# Reshaping a minibinder against Flammeovirga alpha-ribazole phosphatase

A single arginine stands out at this site, the only strand residue in a surface otherwise built from helices and loops. It belongs to the target, alpha-ribazole phosphatase from Flammeovirga, and the binder is a 79-residue miniprotein. Every structure and every verdict on binding here comes from computation, with nothing measured.

Target sequence (possibly one domain of the protein): MEIYIARHTKVAIKKGICYGQSNVELASTFKKDITTVLTKLPTDVDIVFSSPLRRCTLLAEKLSTQYSTDNRLLECNFGDWELIAWNDIPRNQLDKWGNDFINQKPPNGEALKDINERVISFIEELIKYDVDKVVIITHATVLRIFHQHFNKYPLGKIFDLKVDYGEVIKVINTK

Starting binder: MTKKKRAARKEELRLQLLDLFKDDPEAHVFELPTPADEVEDSDKDNGLAYFVVMTIDDNGDPRLAPWMAYPDGTFERLN

That arginine, target R7, forms a salt bridge with binder D61. Binder M54 and I56 lie against target W86, F30 covers target L94, W97 and G98, and L64 and P66 meet target F159. A binder loop brings P35 and E38 to target K157. Each round applies swaps to the parent, the best design so far, and is judged against it.

## Round 1: F30H+D57H+N59D+L64E

F30H+D57H+N59D+L64E scores far below the parent. No reliable pose emerges, so only the old contacts can guide us. D57 and N59 merely graze the target, whereas strand residues F30 and L64 cover nonpolar patches, at target L94, W97 and G98 and at F159 respectively. Making both polar is a plausible cause, though no swap is isolated.

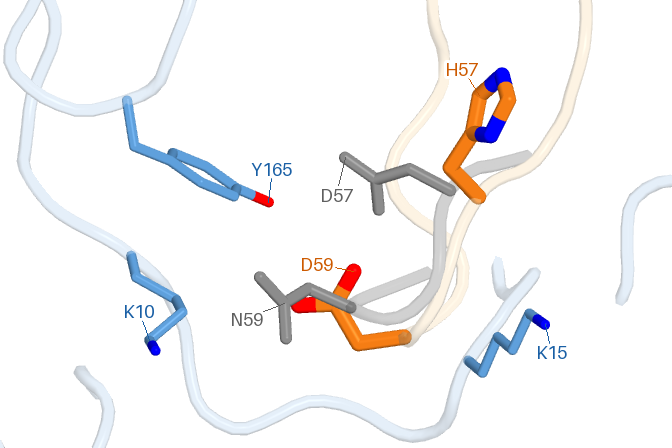
N59D and D57H, laid onto the parent's pose near target K10, K15 and Y165, with old side chains gray, new ones orange and target residues blue. The close-ups each come from a single predicted structure, whose polar contacts are dashed; the text goes by what most predictions agree on, which may be fewer bonds.

## Round 2: P62M

P62M gives a better predicted binder. The proline in strand 3 hardly reaches target W86, but methionine packs against it. A long, flexible nonpolar side chain suits an indole ring, which probably explains the gain. Binder H28 also picks up a hydrogen bond to target R91, and binder R63 no longer crowds the like-charged target K162. This becomes the parent.

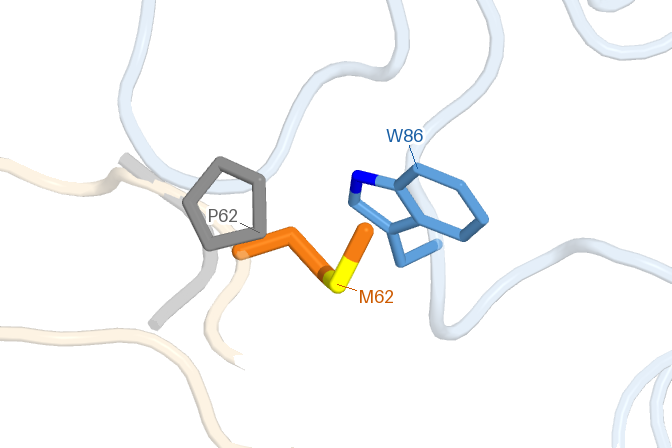
P62M beside target W86.

## Round 3: L32I

L32I scores about level with the parent. Leucine in this loop rests on target N99 and F101, while isoleucine, branching closer to the backbone, only brushes them. Binder N59 gains contact with target Y165. Either that compensates or the leucine's packing is worth little. The parent keeps L32.

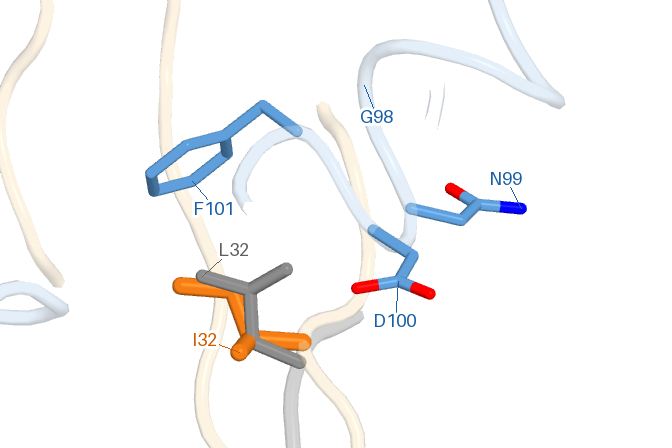
L32I with target G98, N99, D100 and F101.

## Round 4: F30H+E31N+D61N+P66A

The predicted effect of F30H+E31N+D61N+P66A is strongly negative, and the variant cannot be placed with confidence. In the parent, F30 lies on target L94 and G98, D61 pairs with target R7, and P66 sits on target F159 and D160; E31 scarcely meets target N99. Asparagine cannot form the salt bridge and alanine offers less surface than proline, so several losses may add up.

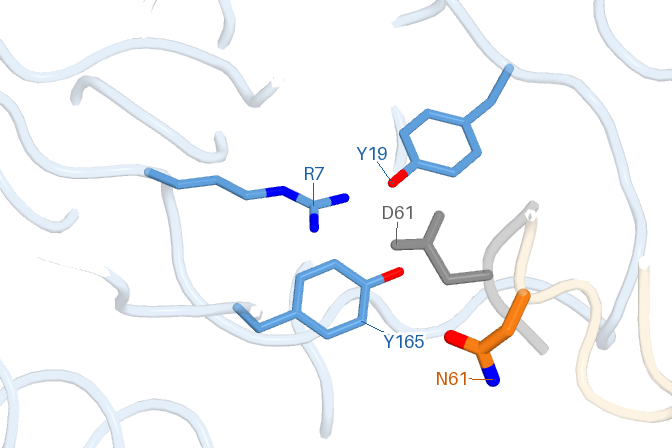
D61N, laid onto the parent's pose, with target R7, Y19 and Y165.

## Round 5: F30A+E38D

F30A+E38D is expected to be a much weaker binder, again with no dependable pose. Alanine removes the ring that covers target L94 and G98. Aspartate keeps the charge that E38 presents to target K157, but on a shorter arm. This round alone cannot separate the two.

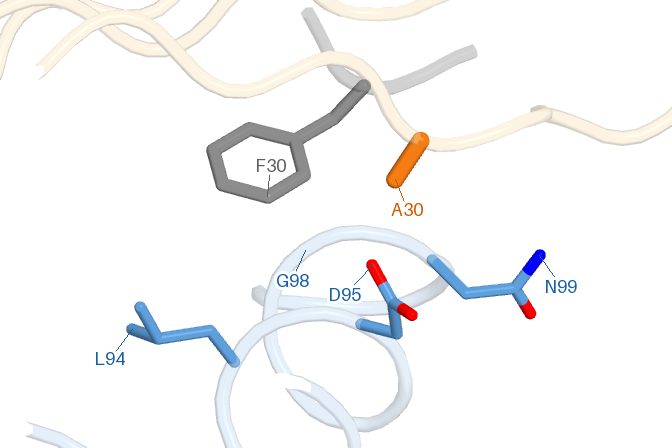
F30A with target L94, D95, G98 and N99.

## Round 6: E38D

E38D alone has an essentially neutral predicted effect. Aspartate gives up the packing against target K157 but retains the salt bridge, so either acid appears to serve. That points to F30A as the damaging swap in round 5, probably because a methyl group cannot cover the target helix as a phenyl ring does. E38 stays.

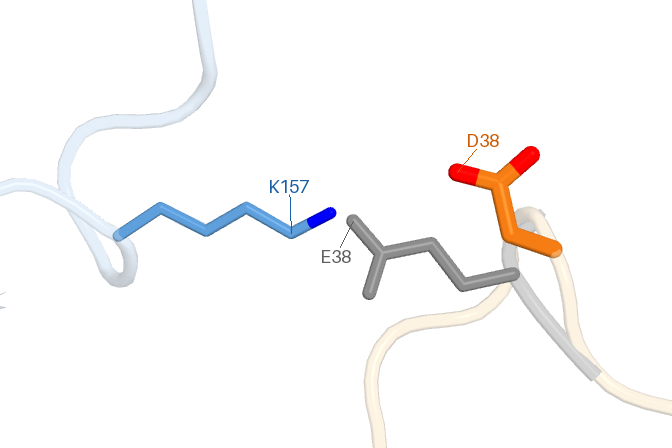
E38D beside target K157.

## Round 7: L32T

L32T scores above the parent. Threonine loses the packing on target N99 and F101, only skimming N99, and the pose shifts. New polar links join binder H28 to target N87, D58 to target K162 and N59 to target D164. Binder D61 leaves target Y165, P66 leaves target F159, and R63 loses a salt bridge to target D164.

Isoleucine also loosened this spot without benefit, so lost packing alone is no explanation. The smaller, polar threonine may let the binder settle differently. T32 is carried forward.

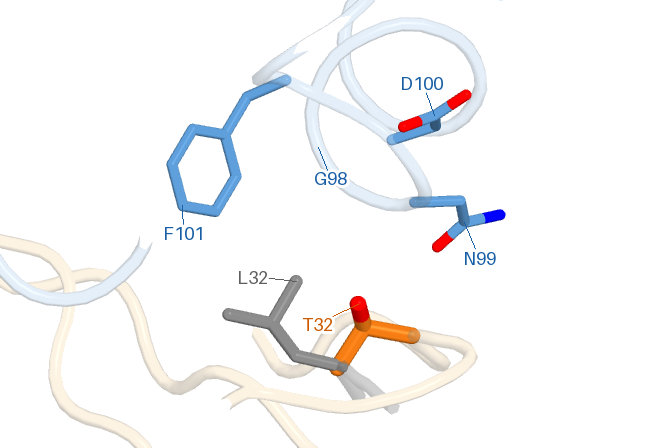
L32T with target G98, N99, D100 and F101.

## Round 8: D41N+I56L

D41N+I56L is neither a better nor a poorer predicted binder. Loop position 41 makes no lasting contact with either residue, and leucine in strand 2 lies on target W86 just as isoleucine does. The tryptophan seems to accept either aliphatic shape. The parent is unchanged.

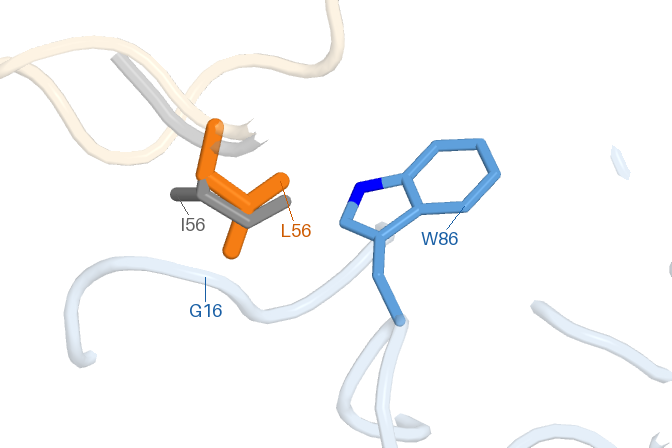
I56L with target G16 and W86.

## Round 9: E26D+F30H

E26D+F30H scores well below the parent, by a large margin. D26 hydrogen-bonds to target N87, where glutamate only packed. H30 still meets target D95 and G98 but loses L94. Further off, binder D58 and R63 lose salt bridges to target K162 and D160, and binder L64 loses its backbone hydrogen bond to target F159. The smaller, more polar histidine is the likelier culprit, being a poor partner for leucine, though it is not tested alone.

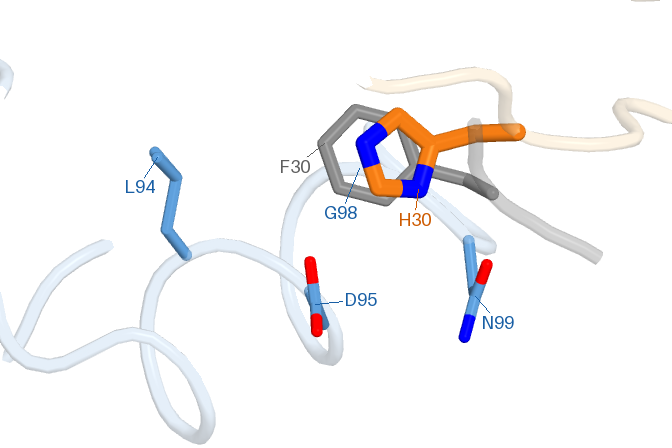
F30H with target L94, D95, G98 and N99.

## Round 10: R14E+D37Q+D57E+L64A

R14E+D37Q+D57E+L64A is a far poorer predicted binder and yields no trustworthy pose. In the parent, D37 and D57 contribute little contact, and helix residue R14 sits near the like-charged target R91, so an acid there looks harmless. L64, however, packs on target F101 and F159 while its backbone bonds to target F159 and D160. Trimming it probably leaves a gap between the aromatic rings, although the other swaps cannot be cleared.

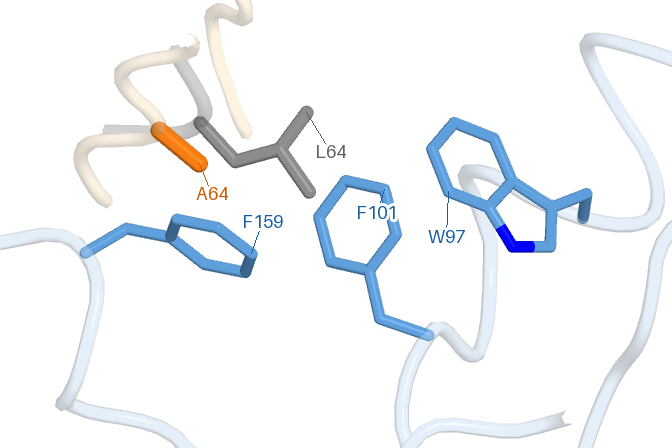
L64A with target W97, F101 and F159.

## Round 11: E31K+N46T

E31K+N46T is expected to be a stronger binder. Neither swap shows why: position 31 keeps its backbone hydrogen bond to target N99, and position 46 has no steady contact before or after. The changes lie elsewhere. Binder T32 now hydrogen-bonds to the backbone of target G98 and packs on F101, and P35 meets target K157. These gains may outweigh the lost links from binder D58, N59 and M62 to target K162, D164 and W97 respectively. Both swaps enter the parent, with the credit unresolved.

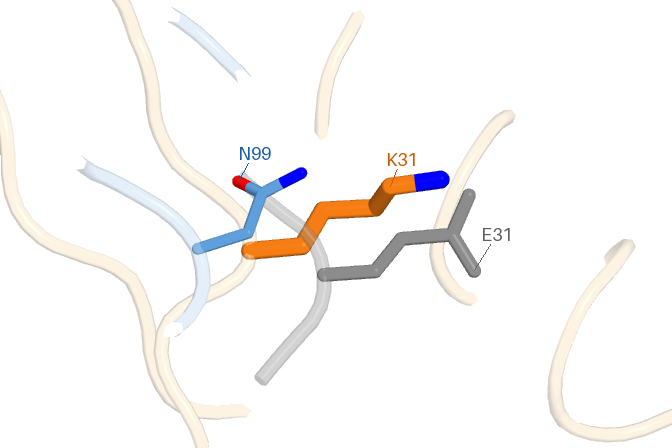
E31K beside target N99.

## Round 12: P25E

With P25E, the predicted effect is negligible. Proline in this loop barely reaches target N87, and the glutamate variant adds a backbone hydrogen bond to it. A bond on the rim of the site may gain little over one to water. P25 remains.

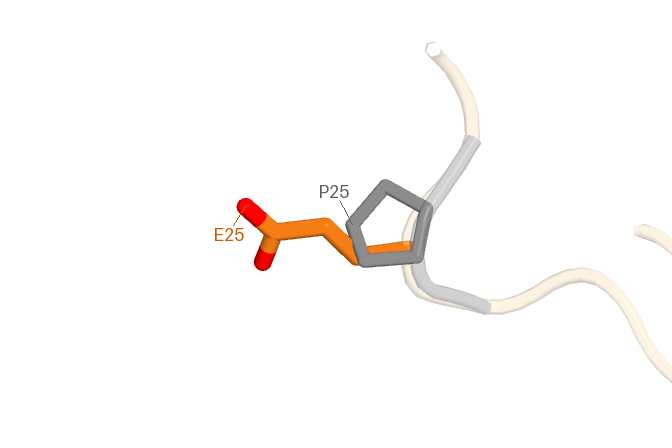
P25E, with no target residue close enough to be drawn.

## Round 13: G60A+L64I

G60A+L64I scores far below the parent. The pose moves, and position 60 goes from grazing target K15 and G16 to grazing target R7, Y19 and Y165. I64 adds target W97 and F101 to the F159 contact that leucine makes, but binder T32 lets go of target G98 and F101, and P35 leaves target K157. The added methyl at 60 or the altered branching at 64 may tilt strand 3 and pull the distant loop away. Wider contact at one residue does not rescue the design.

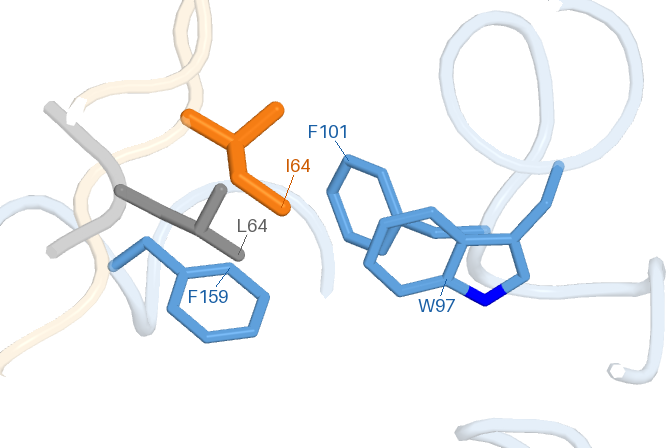
L64I with target W97, F101 and F159.

## Round 14: F30A+K31Y+D61N+R63W

For F30A+K31Y+D61N+R63W the predicted effect is heavily negative, and no convincing complex is found. The swaps remove the ring on target L94, D95, W97 and G98, along with the charges that pair D61 with target R7 and R63 with target D164. K31 binds target N99 through its backbone, which tyrosine could in principle retain. F30A is already implicated, so this round says little about the others.

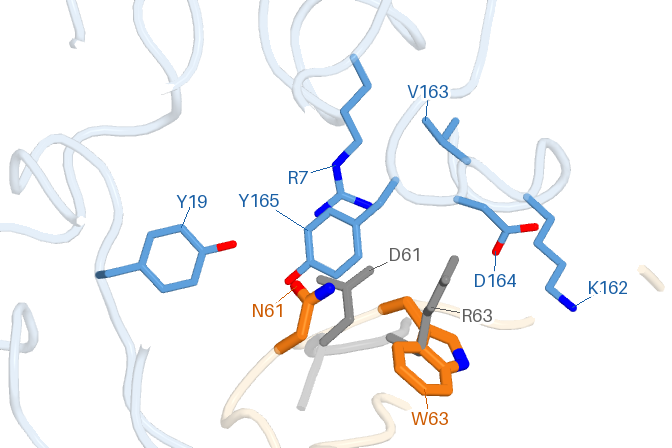
D61N and R63W, laid onto the parent's pose, with target R7, Y19, K162, V163, D164 and Y165.

## Round 15: E26D+T34A+S42A+D43K

E26D+T34A+S42A+D43K is a better predicted binder. D26 again trades packing on target N87 for a hydrogen bond, while loop positions 34, 42 and 43 make no persistent contact. Binder D37 now packs on target K157 and forms a salt bridge with it, though E38 comes close to the like-charged target D160. The loop may be reshaped, but no single swap can claim the gain. Tolerance of D26 here strengthens the case against F30H in round 9. All four swaps are kept.

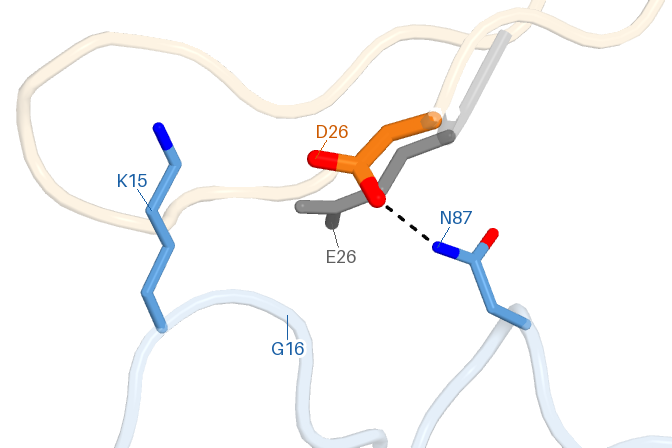
E26D with target K15, G16 and N87.

## Round 16: V52L+R77Y

V52L+R77Y is expected to be a far weaker binder. Leucine in strand 2 still packs on target F101. Tyrosine in strand 4 removes a positive charge near target K162 and makes no stable contact, but binder R63 now approaches that lysine. Binder F30 loses target F101, and D37 loses target K157. The longer leucine may crowd F101 away from F30, though R77Y could also contribute. Neither swap is kept.

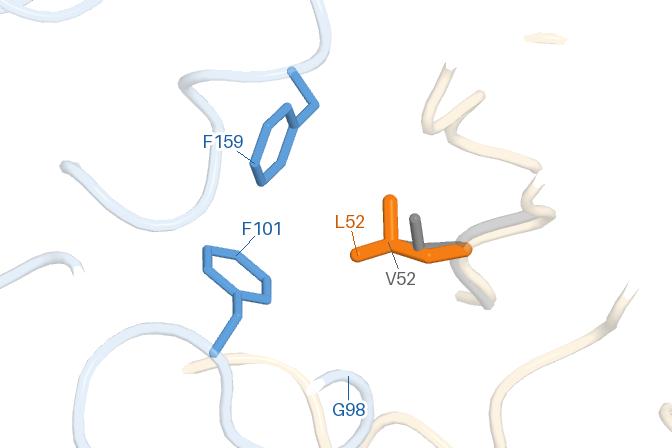
V52L with target G98, F101 and F159.

## Round 17: P35S

P35S scores below the parent. Proline rests on target G156 and K157, while serine reaches only K157. Its neighbours suffer too: binder T32 loses the hydrogen bond to target G98, D37 leaves target P154, and E38 loses its salt bridge with target K157. The rigid proline ring probably holds this loop in shape as well as supplying surface. P35 stays.

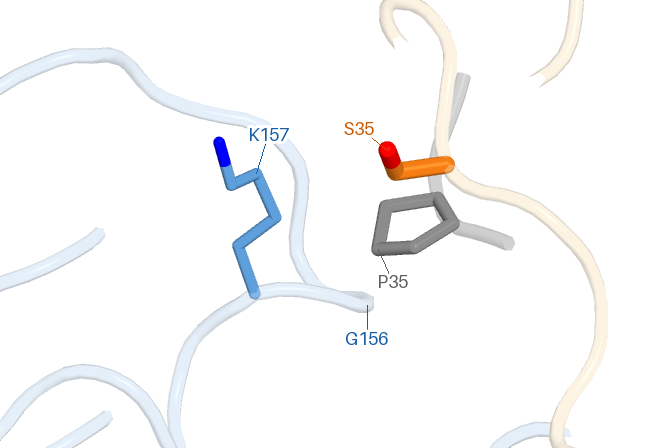
P35S with target G156 and K157.

## The resulting design

The best design is the one from round 15, carrying E26D+E31K+L32T+T34A+S42A+D43K+N46T+P62M. It scores far above the start, and its modelled interface is confident.

Final binder: MTKKKRAARKEELRLQLLDLFKDDPDAHVFKTPAPADEVEDAKKDTGLAYFVVMTIDDNGDMRLAPWMAYPDGTFERLN

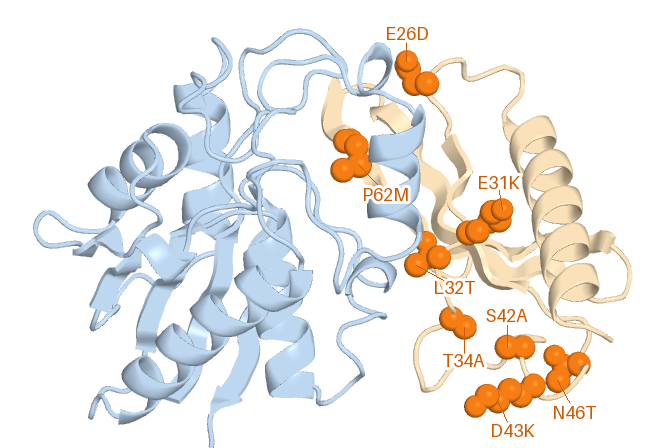
The whole final complex, with the target pale blue, the binder pale orange and the side chains that differ from the start as orange spheres.

## What this target wants

The predictions favor nonpolar strand residues on the target's aromatic surface. Binder position 30 wants phenylalanine across target L94, D95, W97, G98 and F101; every variant with alanine or histidine there scores far lower. Target W86 takes M54, isoleucine or leucine at 56, and methionine in preference to proline at 62. L64 on target F101 and F159 and V52 on F101 are best retained, as is G60 against the backbone of target G16, although all three were only changed alongside other swaps.

In the loop, the predictions favor threonine at 32, bonded to the target G98 backbone, and proline at 35. Acids at 37 and 38 pair with target K157, and either length works at 38. Binder D61 and R63 complement target R7 and D164, and D26 hydrogen-bonds to target N87, though their individual worth is untested.

Avoid shrinking the nonpolar anchors or making them polar, and avoid loosening the loop at 35. Treat even conservative swaps near target F101 with caution, since the variants carrying V52L or L64I lose the loop's contacts with target K157 in whole or in part and are much poorer predicted binders.